# Designing a nanobody against a DinB-like domain-containing protein from *Pedobacter*

Target sequence: MIDFANELRKAYNTDAWHGNNVSTVIASVKVAQAFARPISDAHSIAELVLHLSSWTEEVISRLSGNLPKEPRNGGWPVPFNETEEYWKAIVTEFSQVNEDLLILVKQFSEYQWRAKLFTGPIPTALLSHFELLNGLIQHHAYHAGQIALLSKFKNHE

Starting nanobody: QVQLQESGGGLVQPGGSLRLSCAASGRTFSRNDMSWFRQAPGKEREFVAVASSSRIGTFYADSVQGRFTVSRDDAKNTVYLQMNSLKPEDTAVYYCAIQVYGRGGRGKLYWGQGTQVTVSA

The structures and the binding effects described here are model predictions, not measurements, and experiments could disagree with them.

## 1. G105E and L109F

The first variant changes two CDR3 residues, counted sequentially along the chain: G105E and L109F. It is predicted to bind far more tightly than the starting nanobody, and both mutations enter the working design. The start has no reliably predicted interface, so there are no old contacts to compare. In the new model, binder F109 packs against target F80, while E105 only grazes target W76. An aromatic ring probably suits the F80 surface, though the pair was tested together.

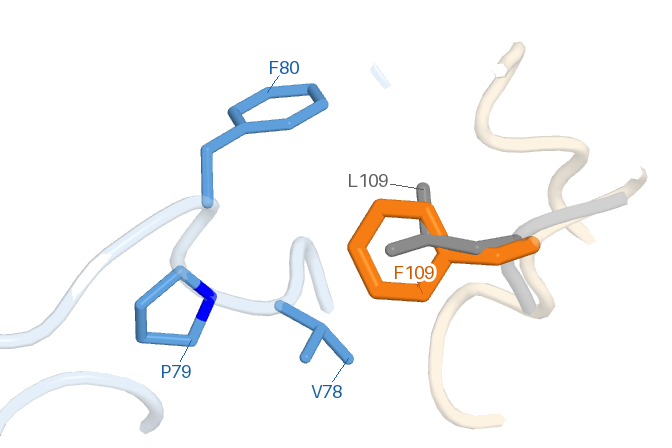
L109F in close-up, with the old side chain in gray, the new one in orange and target residues V78, P79 and F80 in blue. Throughout, dashed lines are the polar contacts of just the one model drawn; a bond that most other predictions lack is treated as absent in the text.

## 2. F59R and F109Y

This variant combines F59R in CDR2 with F109Y in CDR3. It falls far behind the working design in the prediction, and neither mutation is kept. Binder F59 had packed on target E85, Y86 and A89, and F109 on F80. The variant's interface can't be modelled with confidence, so both sets of contacts go unreplaced. Arginine gives up the aromatic surface of F59, and tyrosine adds a polar hydroxyl near F80; either could plausibly hurt.

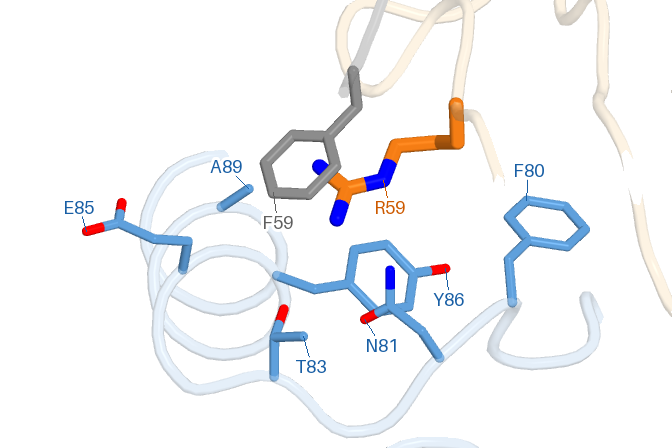
F59R in close-up, with target residues F80, N81, T83, E85, Y86 and A89.

## 3. S54L and F109L

Here S54L in CDR2 joins F109L, which restores the starting residue in CDR3. The variant is expected to have far lower affinity, and the working design stands. S54 had touched target N73 and E93 only lightly, whereas F109 packed on F80. No dependable interface is predicted afterwards. Leucine is greasy where serine sat near two polar target residues, and at 109 it lacks phenylalanine's ring. Both changes may contribute.

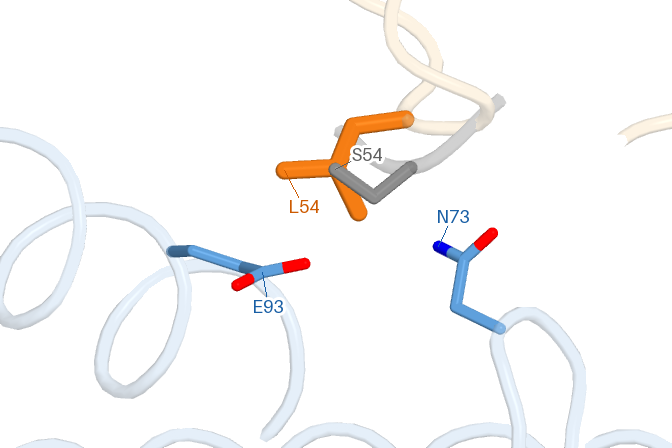
S54L laid onto the earlier design's pose, with target residues N73 and E93.

## 4. V50I and R55H

Both mutations, V50I and R55H, lie in CDR2. In silico the variant underperforms the working design by a wide margin and is set aside. Binder V50 had packed on target F80; R55 had packed on E93 and V97 and formed a salt bridge with D100. The model offers no trustworthy replacement contacts. Histidine is a weaker match for D100 because it is often uncharged, which makes R55H the likelier culprit, but the pair doesn't prove it.

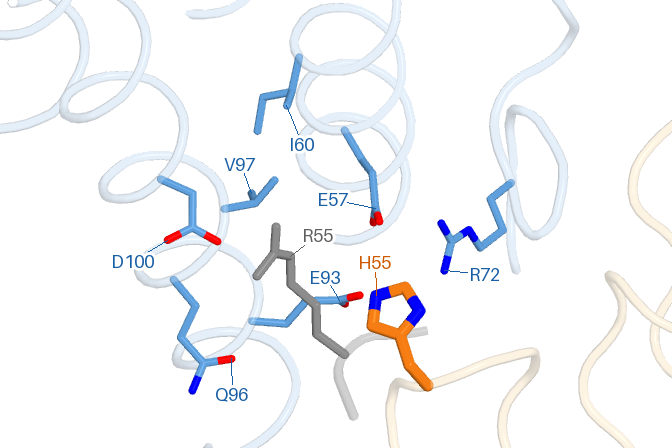
R55H laid onto the earlier design's pose, with target residues E57, I60, R72, E93, Q96, V97 and D100.

## 5. D33P and Y101F

D33P alters CDR1 and Y101F alters CDR3. Together they are predicted to strengthen binding, and both are carried forward. Residue 33 packs on target F80 before and after. Y101 had hydrogen-bonded through its side chain to the backbone of N73; F101 loses that bond but still packs on N73, G74 and P77, and now reaches W76 too. Two less polar side chains probably sit better against these largely nonpolar neighbors.

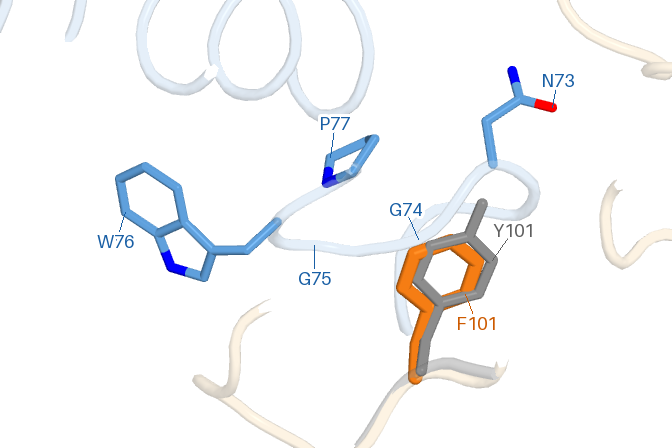
Y101F in close-up, with target residues N73, G74, G75, W76 and P77.

## 6. P33L and S53Y

Next come P33L in CDR1 and S53Y in CDR2. This variant comes out behind the working design in the prediction, so P33 and S53 stay. L33 still packs on target F80 and adds N73. Y53 packs on R72 but swaps its backbone hydrogen bond from R72 to N73, and binder S52 gains a hydrogen bond to N73. Meanwhile, R55 loses its packing on V97, and I56 its packing on Y86 and A89. The bulkier side chains may shift CDR2 away from those helical contacts.

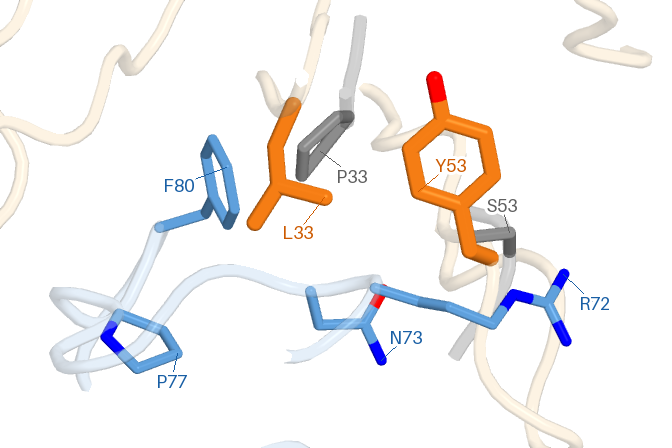
S53Y and P33L in close-up, with target residues R72, N73, P77 and F80.

## 7. S35K and S54G

The mutations are S35K in CDR1 and S54G in CDR2. Predicted binding is much weaker, and the working design is unchanged. S35 had packed on target F80, and S54 had lightly touched N73 and E93; no reliable interface remains in the model. A long, charged lysine is a poor match for the space beside F80, which may explain much of the loss, although S54G can't be excluded.

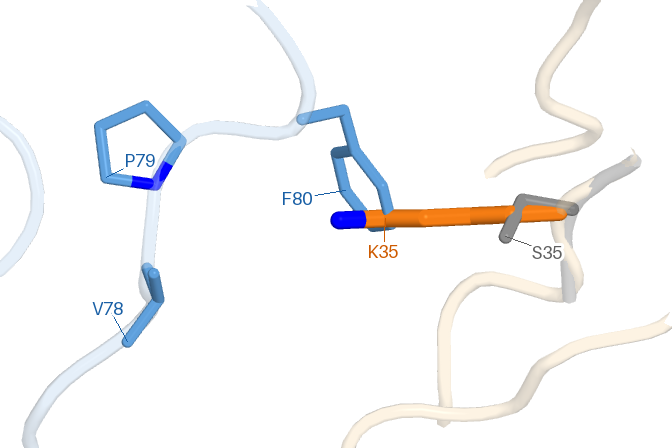
S35K laid onto the earlier design's pose, with target residues V78, P79 and F80.

## 8. R31S and S53K

This variant pairs R31S in CDR1 with S53K in CDR2. It outperforms the working design in silico, and both mutations are adopted. R31 had placed a positive charge close to target R72; S31 merely brushes it. K53 keeps the backbone hydrogen bond to R72 but loses the one S53 made to N73. Relief of the repulsion at residue 31 is a plausible reason, while the contacts show no clear benefit from K53.

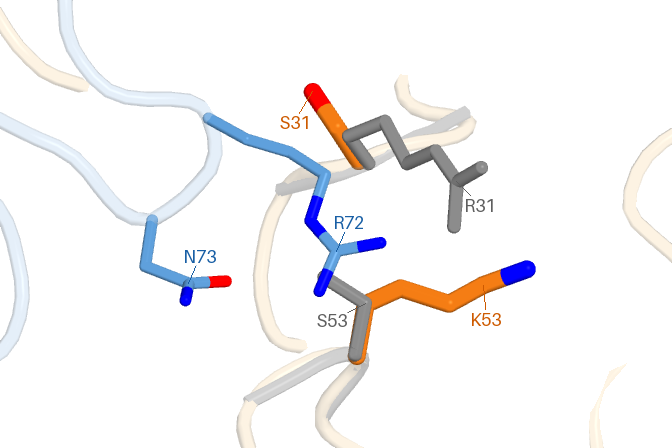
S53K and R31S in close-up, with target residues R72 and N73.

## 9. F59L and F101G

F59L in CDR2 is tested with F101G in CDR3. The variant is expected to bind far more weakly, and both phenylalanines remain. L59 keeps target Y86 but loses E85, while G101 retains only a slight touch on G74 in place of packing on N73, G74, W76 and P77. Binder S31 gains packing on R72 and R55 on Q96, but R55 gives up its backbone hydrogen bond to E93 and its packing there. Lost aromatic surface at both positions fits the result.

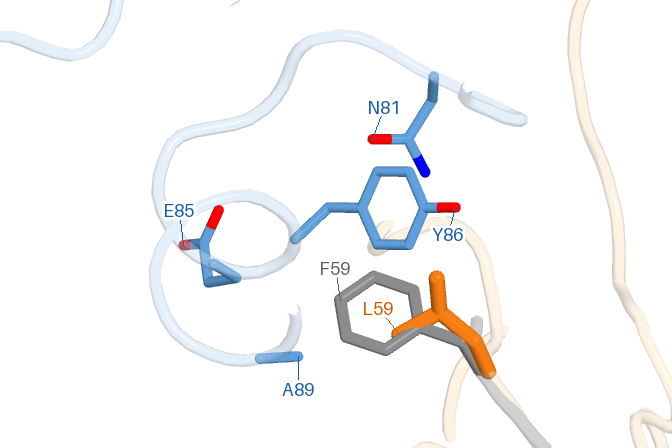
F59L in close-up, with target residues N81, E85, Y86 and A89.

## 10. G104D and F109H

Both G104D and F109H fall in CDR3. Affinity is predicted to drop sharply, and the working design holds. G104 had made only slight contact with target W76, while F109 packed on V78 and F80. The variant has no interface the model can place with confidence. Histidine is more polar than phenylalanine and so probably less at home against V78 and F80; the share due to G104D is unknown.

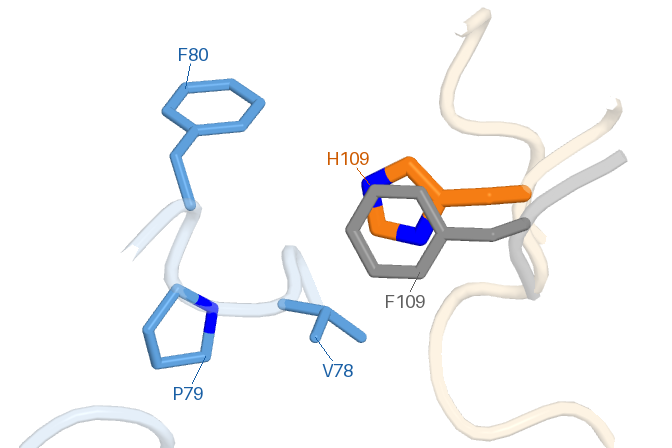
F109H in close-up, with target residues V78, P79 and F80.

## 11. S54G and G107A

S54G returns, this time with G107A in CDR3. The prediction puts this variant far behind, and neither change is retained. S54 had lightly touched target N73 and E93, and G107 had shared a backbone-to-backbone hydrogen bond with W76. Neither contact can be traced in a confident model of the variant. Alanine's extra methyl group may crowd the strand of contacts around W76, but S54G could matter as well.

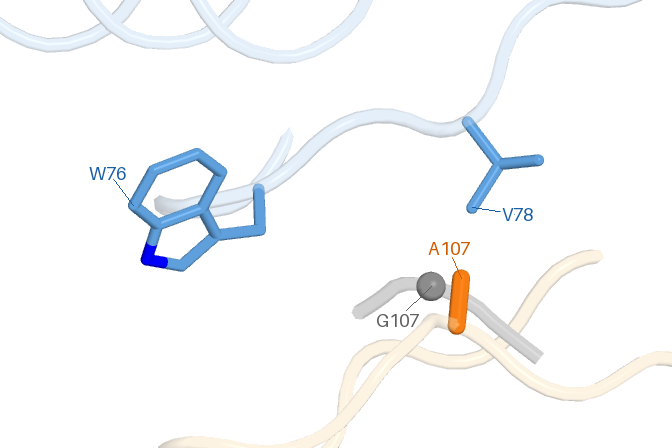
G107A in close-up, with target residues W76 and V78.

## 12. F29S and T58E

F29S sits in CDR1 and T58E in CDR2. The pair is predicted to enhance affinity, and both mutations join the working design. Neither position makes steady contact with the target before or after. Elsewhere, binder S31 now packs on target R72, while the framework residue F37 no longer packs on F80. These small shifts don't account for the gain, and its cause remains open.

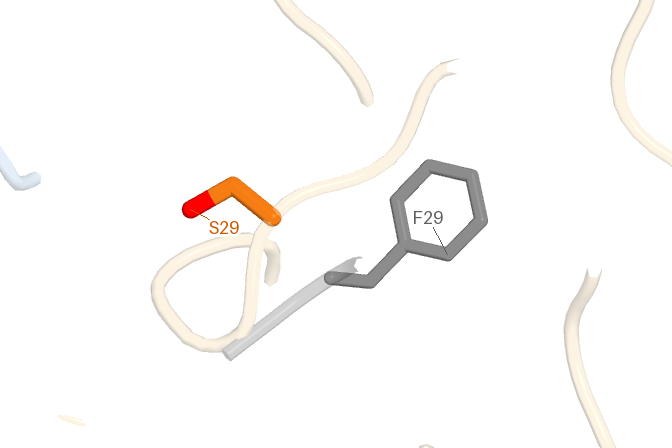
F29S in close-up, with no target residue near enough to be drawn.

## 13. R103P and E105G

Two CDR3 mutations follow: R103P and E105G, the latter restoring the starting residue. The variant is predicted to weaken binding and is not kept. R103 had packed on target E70 and formed a salt bridge with it; P103 makes no steady contact. G105 gains backbone-to-backbone hydrogen bonds with G75 and W76. S31 also bonds to the backbone of R72, and R55 gains a salt bridge with E57 and packing on Q96, while R106 loses V78. The missing charge pair with E70 may outweigh these gains.

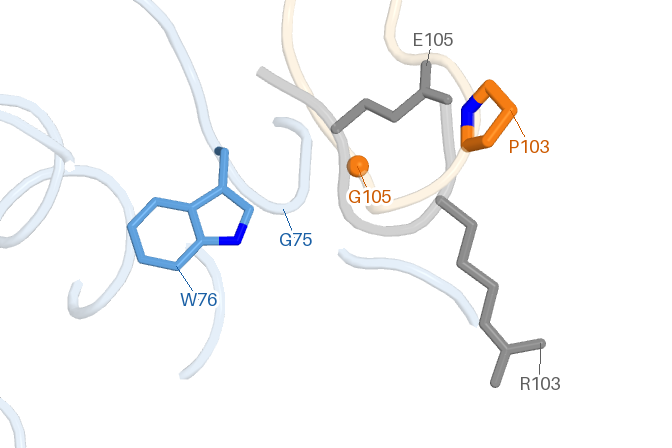
E105G and R103P, with the old binder laid onto the new pose and target residues G75 and W76.

## 14. F101N and R106Y

F101N and R106Y also change CDR3. Compared with the working design, the variant is expected to have reduced affinity, and it is dropped. N101 regains a side-chain hydrogen bond to the backbone of target N73 but packs only on G74. R106 had packed on R37, H43 and V78 and paired with E47, despite lying near the like charge of R37; Y106 keeps only H43, now with a hydrogen bond. S31 trades packing on R72 for a bond to its backbone, and R55 gains E57 and Q96. Lost nonpolar packing and the lost E47 salt bridge likely cost more.

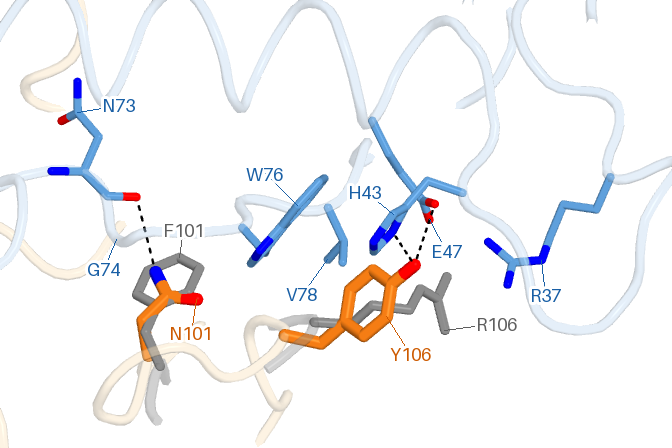
R106Y and F101N in close-up, with target residues R37, H43, E47, N73, G74, W76 and V78.

## 15. P33Y and S35I

P33Y and S35I both alter CDR1. Predicted binding is weaker than in the working design, which keeps P33 and S35. Y33 packs on target P77 as well as F80, and I35 still packs on F80, yet binder I56 loses Y86. Larger side chains here may disturb the neighboring CDR2 fit, although the contacts alone don't settle it.

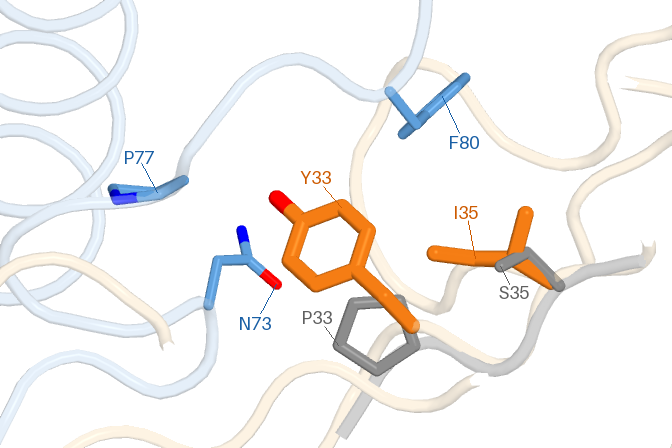
P33Y and S35I in close-up, with target residues N73, P77 and F80.

## The final design

The best design overall is the one set by F29S and T58E, which also carries G105E, L109F, D33P, Y101F, R31S and S53K. It is predicted to bind far more tightly than the starting nanobody, through a confidently modelled interface.

Final nanobody: QVQLQESGGGLVQPGGSLRLSCAASGRTSSSNPMSWFRQAPGKEREFVAVASKSRIGEFYADSVQGRFTVSRDDAKNTVYLQMNSLKPEDTAVYYCAIQVFGRGERGKFYWGQGTQVTVSA

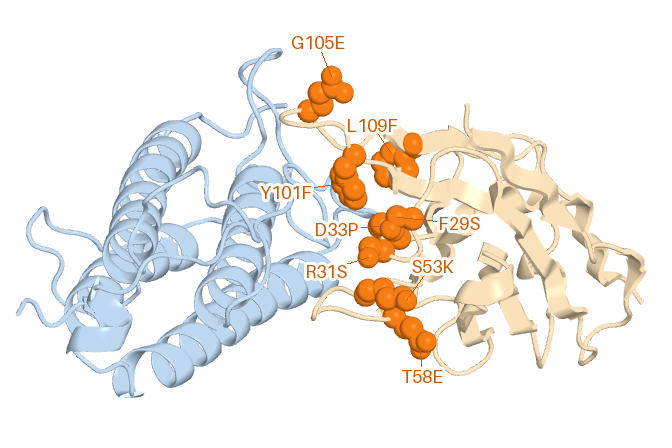
The whole final complex, with the target in pale blue, the binder in pale orange and side chains that differ from the start as orange spheres.

## What this target wants from a binder

The predictions favor a nonpolar cluster around target F80, built from binder P33, S35, F47, V50 and F109. Phenylalanine is the best residue tried at 109: every variant with tyrosine, leucine or histidine there fares far worse, though always alongside another mutation. Position 35 seems to prefer a small side chain, and lysine looks especially unwelcome.

Aromatic residues also appear to suit position 59, against E85, Y86 and A89, and position 101, along N73 to P77. Around this core, arginines answer the target's acids: R55 pairs with D100, R103 with E70 and R106 with E47. Near R72, the predictions favor avoiding a positive charge at 31, yet they tolerate lysine at 53, so charge alone is not a complete rule.

S54 and G107 are best left alone, since every pair that changes them is predicted to lose heavily, even though neither position has been tested by itself. The gain with F29S and T58E is a reminder that residues away from the interface can matter for reasons the contacts don't reveal.